The target is a carboxypeptidase regulatory-like domain-containing protein from Chryseobacterium: MSKTIFFSAVILMATSCTGRIKIPDISGTVYEAKTLKPIENADIYIDEDSKAKTDAQGRFLIKKKMYSEKISVGGEAPPVIYKMTISKKEYKDTIIHYKNLFGGGNKNLTVKYDTIILKKK

The starting design is an 89-residue minibinder: SDLEVSLAELYYKTRRLIDRLKRALEEGAEEEEVREMEAEGRRLRAVLRKLINFIKRNGASEEDRERLREIIGKIEEVMRLLREVRAQQ

Predicted structure:
Amino acid sequence: MSKTIFFSAVILMATSCTGRIKIPDISGTVYEAKTLKPIENADIYIDEDSKAKTDAQGRFLIKKKMYSEKISVGGEAPPVIYKMTISKKEYKDTIIHYKNLFGGGNKNLTVKYDTIILKKK
Amino acid sequence: SDLEVSLAELYYKTRRLIDRLKRALEEGAEEEEVREMEAEGRRLRAVLRKLINFIKRNGASEEDRERLREIIGKIEEVMRLLREVRAQQ
């Protein structure tokens, strides 16, 4: 019956609108200021669920994190806001702040930091 | 705020753009990608000018001055490669 099809379509639309990004996919590369060499095993930290270490080429990936599976009410997406700390023993910390007021509505949002520089203490 | 960090960042971004431009010469590039590379070249040149002015006002170590000179040469290479890529369009 048309009611069953309509109800299924409404449910699918509602579930497709509930995904909100809290932390996007984040990638980047970390280099040392003086030597211009990549830094391996640097810690990239936003929160307990959003952290990574750099590989031998200084590269890292933080996987996106969604808000809980609650259905969005009101239609406005929450902002994407984070503070990312890049650290390594004997290096000064680098802190990157990010704010995208409407980013939570873009479930495919990605952020790339292709050049992060650390300086030794 | 740190000159050494700013020079390192400019160095890597400029080197990356050179690599993109060389690939574009070998493989071709769409108009949108060429416009993006031109815009990046302008941004890098603007940063270079700010760093030159900063060094004139504040001085810099010989190591930082050598790094700056290297970057100037690389940005000149960027401008040359951009002209070559555009000529293929």

Every structure and binding outcome here is a computational prediction, not a measurement.

Is I75V likely to make the binder stickier toward the target? No, binding is predicted to be about unchanged. Neither isoleucine nor the smaller valine keeps contact with the target from this spot in helix 3. The binder's Lys13 picks up packing against target Thr115 without evident benefit, so the starting design remains the parent, the best design so far.

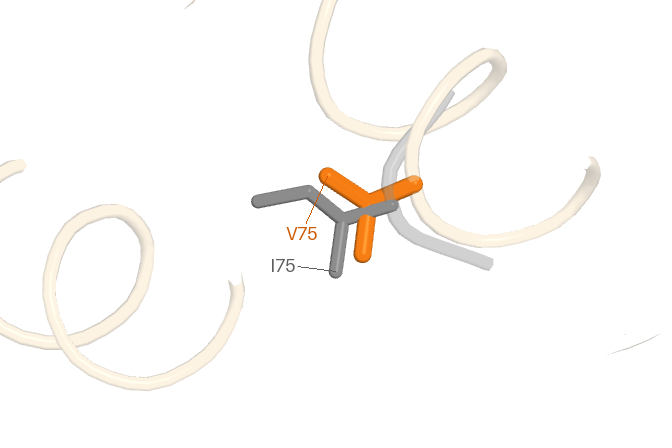
I75V, with the old side chain gray and the new one orange; target residues, blue in close-ups, are too distant to appear here. These views use one predicted model apiece and draw its polar contacts as dashes; the text follows the consensus of the predictions, so the two can differ.

Suppose someone swaps in R16W and R67M. Would that be an upgrade? No, a large predicted downgrade. In the parent, Arg16 forms a salt bridge with target Asp114 and hydrogen-bonds to its backbone and to target Tyr31 and Thr115. Binder Arg67 hydrogen-bonds to the backbone of target Lys34 and rests against Leu36. Both replacements remove a positive charge, but the variant cannot be placed reliably, and we cannot divide the blame.

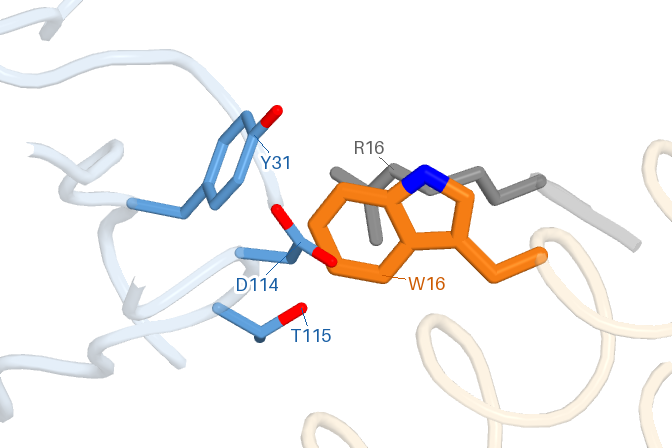
R16W beside target Tyr31, Asp114 and Thr115.

How would you sum up the effect of D2T with E63N? Greatly reduced binding, by prediction. The parent's Asp2, in the opening loop, has no lasting target contact, and its Glu63 in helix 3 only grazes target Lys34. These contacts do not explain why the variant finds no convincing docked position.

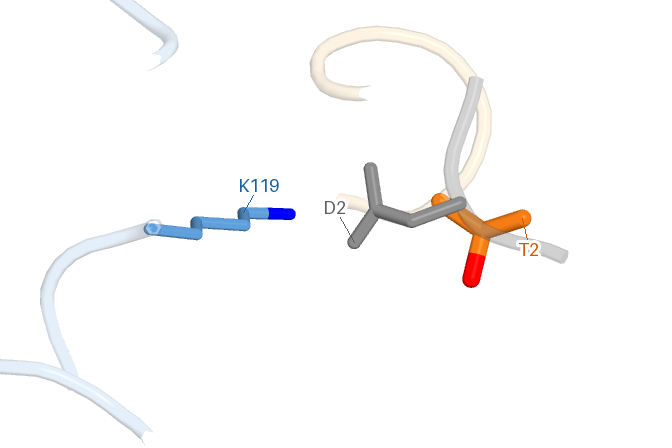
D2T laid onto the parent's pose, near target Lys119.

Is S1M likely to make the binder stickier? Yes, it is predicted to be stickier, and this variant becomes the parent. Neither serine nor methionine steadily touches the target from the tip of the binder's chain, so no direct contact accounts for the gain.

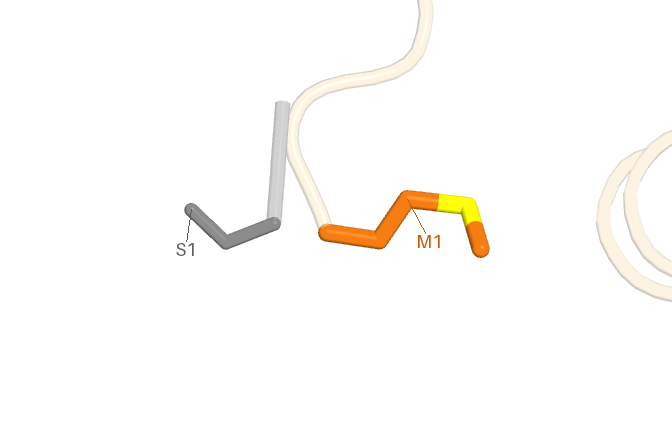
S1M, with no target residue close enough to draw.

Would swapping in R49M be an upgrade? No, more of a wash in the prediction. Binder position 49, in helix 2, stays out of the interface whether charged or nonpolar. Binder Lys13 again settles against target Thr115, and again the parent stands.

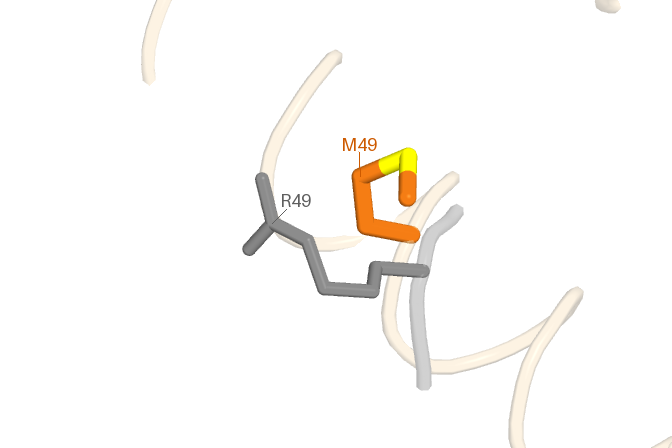
R49M, with no target residue nearby.

What does I75V do now that the parent carries Met1? It leaves predicted binding essentially unaltered. Trimming a carbon from this side chain still neither makes nor breaks a target contact, and the change is not kept.

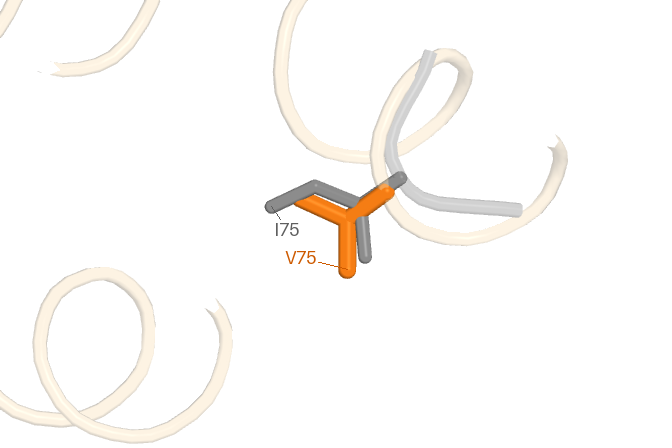
I75V, with the target out of drawing range.

Is D2T alone likely to make the binder stickier? No, likely far less sticky, with no dependable modelled pose. In the current parent, Asp2 lies against target Lys119 and forms a salt bridge that neutral threonine cannot make. That suggests the charge matters. D2T could also account for the earlier loss alongside E63N, although the bridge is not steady in the starting design and so may not be the whole explanation.

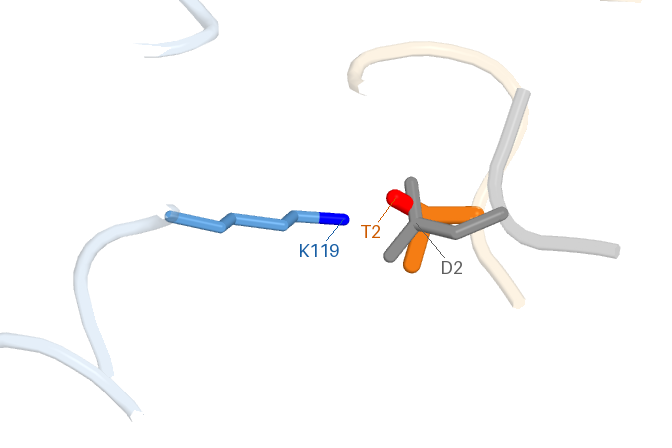
D2T overlaid on the parent's pose beside target Lys119.

Suppose we put in A8G. An upgrade? No, a steep predicted downgrade, leaving the binder's placement uncertain. Ala8, in binder helix 1, fits its methyl group against target Ala33 and Ile117. Glycine removes that small hydrophobic contact and also tends to loosen helices, and either effect could contribute.

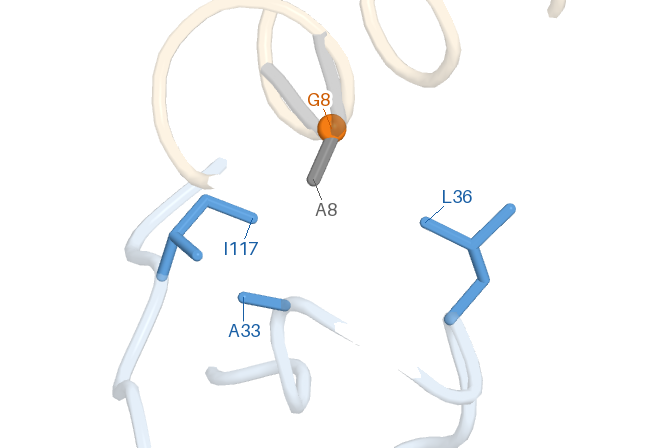
A8G laid onto the parent's pose, with target Ala33, Leu36 and Ile117.

What is the consequence of Y12G together with D19R? Sharply reduced predicted binding. The parent's Tyr12, in helix 1, lies across target Tyr31, Leu36 and Thr115 and hydrogen-bonds to the Leu36 backbone. Glycine merely brushes Thr115, and binder Asp2 loses its packing against target Lys119. Binder position 19 makes no steady contact before or after, so the missing ring is the likelier cause, though this step does not isolate it.

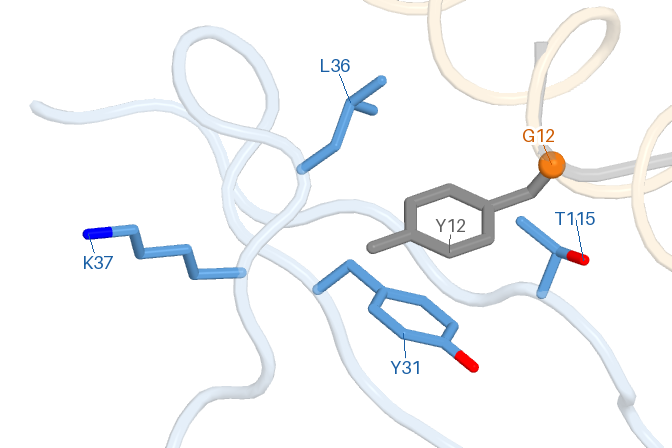
Y12G among target Tyr31, Leu36, Lys37 and Thr115.

Are Y12R and R67F likely to make the binder stickier? No, much less sticky is the prediction, and no trustworthy pose emerges. Arginine brings a charge where the binder's Tyr12 meets a largely nonpolar patch, while phenylalanine cannot supply Arg67's hydrogen bond to the backbone of target Lys34. Either change could be costly.

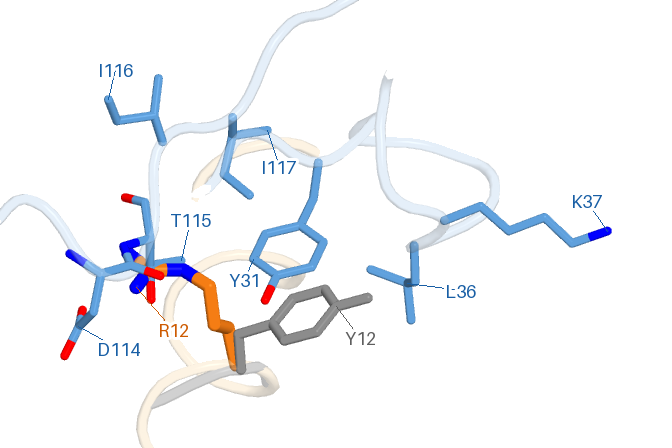
Y12R overlaid on the parent's pose, with target residues including Tyr31, Leu36 and Thr115.

Suppose the changes are Y12E and K13G. Would binding get an upgrade? No, a large computed downgrade, with the docking unresolved. Glutamate is probably a poor partner for target Tyr31 and Leu36, which the parent's Tyr12 covers. Binder Lys13 only skims target Thr115, but glycine there might also weaken helix 1.

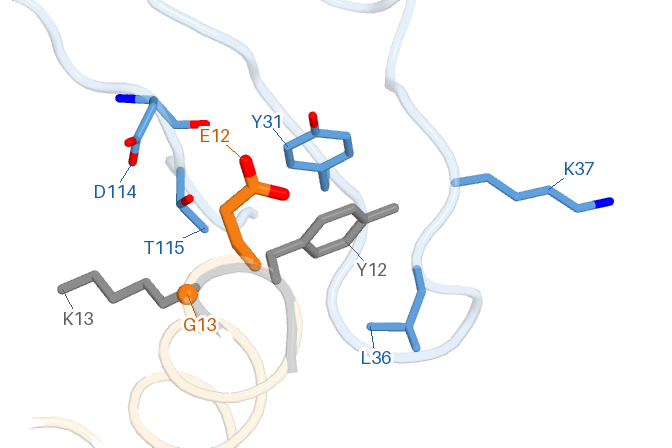
Y12E and K13G laid onto the parent's pose, near target Tyr31, Leu36, Asp114 and Thr115.

How would you summarise E4Q? Strongly reduced binding, as modelled. In binder helix 1, glutamine preserves Glu4's packing against target Ala33 and Lys34 but loses its salt bridge to target Lys119. The binder shifts, its Asp2 no longer rests on Lys119, and its Arg16 loses the hydrogen bond to target Tyr31. Since glutamine and glutamate are nearly the same size, charge is probably what counts.

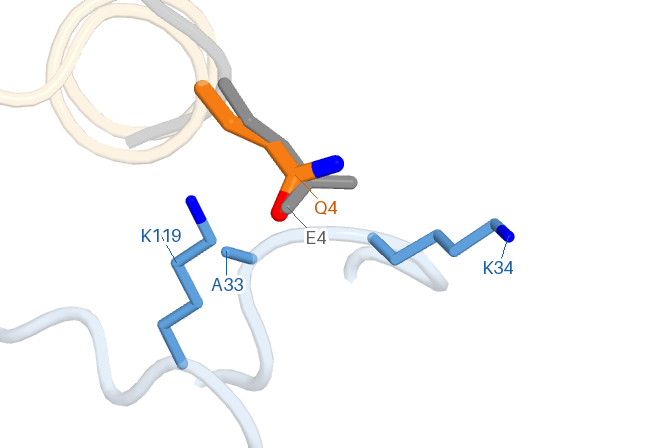
E4Q beside target Ala33, Lys34 and Lys119.

Is R16G likely to make the binder stickier? No, it is expected to be less sticky. Arg16 reaches from helix 1 to target Tyr31, Asp114 and Thr115, whereas glycine holds none of them. Losing that salt bridge and those hydrogen bonds is a plausible reason, perhaps along with a more flexible helix.

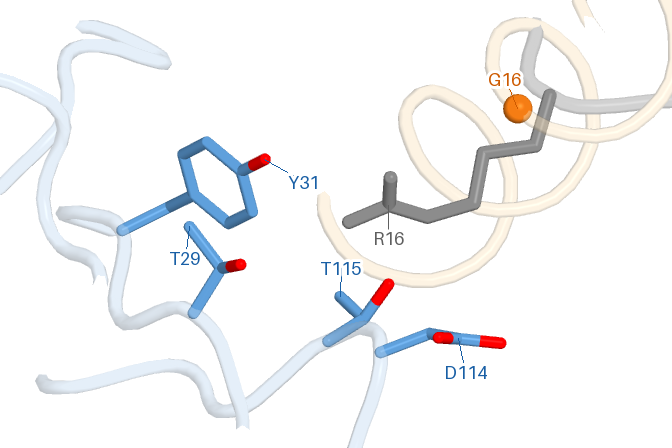
R16G with target Thr29, Tyr31, Asp114 and Thr115.

Suppose someone swaps in Y12L and E76K. Would that be an upgrade? Yes, a large predicted upgrade, and both changes join Met1 in the new parent. Binder Leu12 still nestles against target Tyr31, Leu36 and Thr115, without tyrosine's hydrogen bond. Binder Lys13 gains packing on Thr115, while Glu4's packing on target Lys34 and Arg16's hydrogen bond to target Tyr31 disappear.

Position 12 therefore seems to need hydrophobic bulk more than a ring or hydroxyl. Position 76, in binder helix 3, has no steady target contact either way. That makes leucine the tempting explanation, but neither change is tested alone, and the charge reversal may contribute.

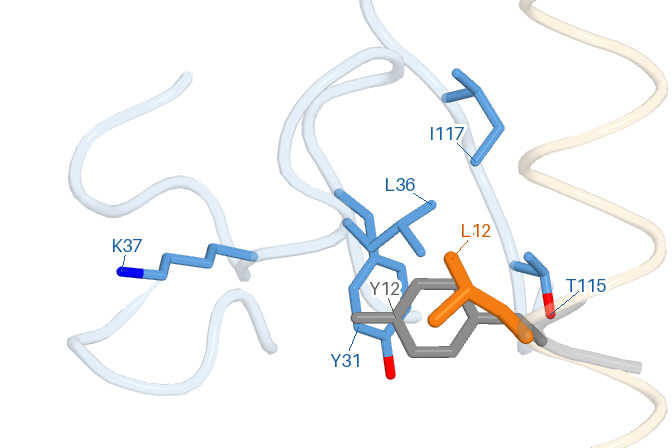
Y12L among target Tyr31, Leu36, Lys37, Thr115 and Ile117.

What do V47A and N53D add up to? Roughly unaltered predicted binding, so the parent stays. Both sit in binder helix 2 and engage the target neither before nor after. Binder Asp2 gives up its packing against target Lys119, which suggests that this packing alone matters little.

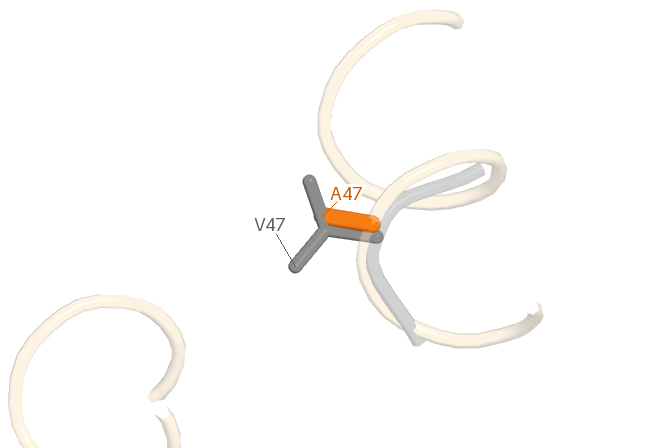
V47A, with no target residue near enough to show.

Are K13M and R16W likely to make the binder stickier? No, less sticky, according to the prediction. Binder Met13 only brushes target Thr115, where lysine sits snugly. Binder Trp16 keeps none of arginine's links to target Asp114 and Thr115. As with glycine at 16, the lost polar network may be responsible, though K13M could share the blame.

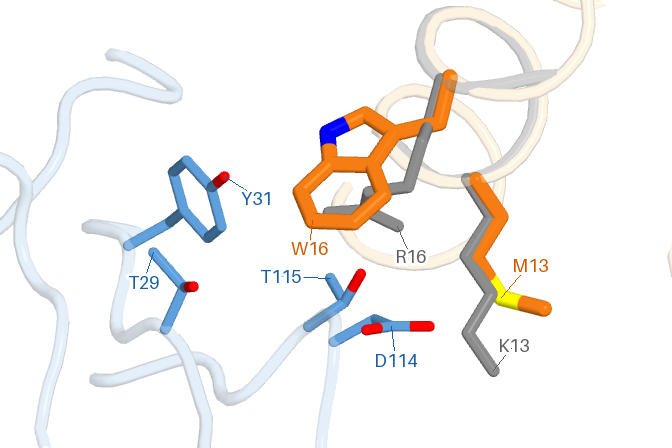
R16W and K13M with target Thr29, Tyr31, Asp114 and Thr115.

Would swapping in V5F be an upgrade? No, a predicted downgrade. Val5, in binder helix 1, touches target Ile117 and Lys119, whereas phenylalanine retains only Ile117. Binder Glu4 gains packing on Lys119 and Arg16 recovers its hydrogen bond to target Tyr31, but binder Glu9 comes away from target Thr115. The larger ring seems to fit this spot less well than compact valine.

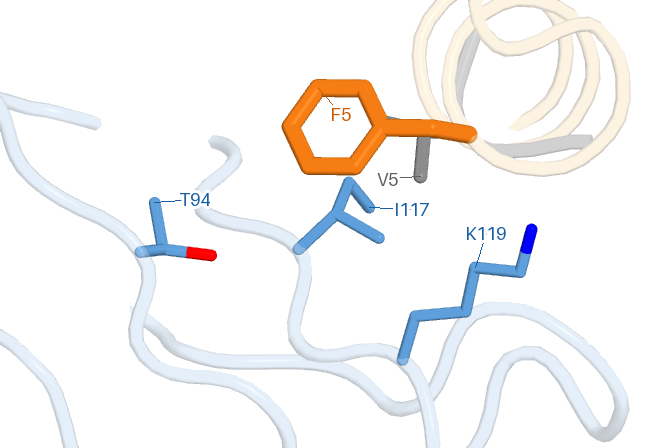
V5F beside target Thr94, Ile117 and Lys119.

The best design overall, predicted to bind far better than the start, carries S1M, Y12L and E76K: MDLEVSLAELYLKTRRLIDRLKRALEEGAEEEEVREMEAEGRRLRAVLRKLINFIKRNGASEEDRERLREIIGKIKEVMRLLREVRAQQ

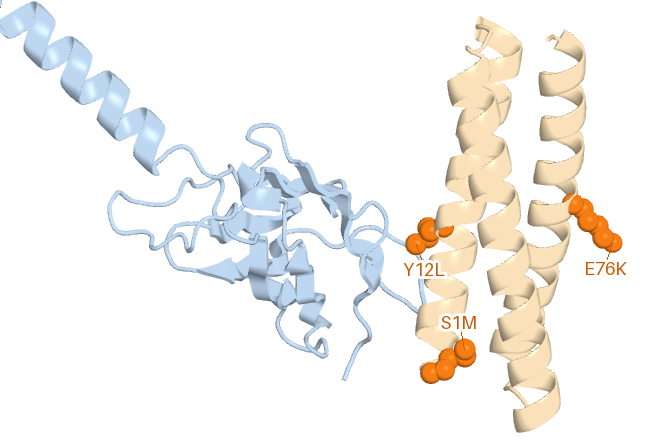
The final complex, with the target pale blue, the binder pale orange and the side chains that differ from the start as orange spheres.

So what does this target want from a binder? In the confidently modelled final interface, binder helix 1 does most of the work, covering target strand residues Tyr31 and Ile117 and the neighbouring loops. The predictions favor a nonpolar centre on that helix: compact Val5 against target Ile117, Ala8 against target Ala33 and Ile117, Tyr11 on target Leu36, and a substantial hydrophobic residue at 12 over target Tyr31, Leu36 and Thr115. Leucine fares best there, in company with Lys76.

Around that centre, they favor complementary charges: the binder's acidic Asp2 and Glu4 facing target Lys119, and its Arg16 pairing with target Asp114 and hydrogen-bonding to Thr115. Binder Glu9 and Lys13 also lean on Thr115. Target Lys34 forms salt bridges with binder Glu4 and Glu63, while binder Arg67 hydrogen-bonds to the target backbone at Ala33 and Lys34. Met1 is favored too, for reasons its contacts do not reveal.

The predictions argue against neutralising binder positions 2 or 4, putting a large ring at 5, or placing glycine at 8 or 16. On the evidence of paired changes only, they also disfavor glycine or a charge at 12, tryptophan at 16, and replacing Arg67.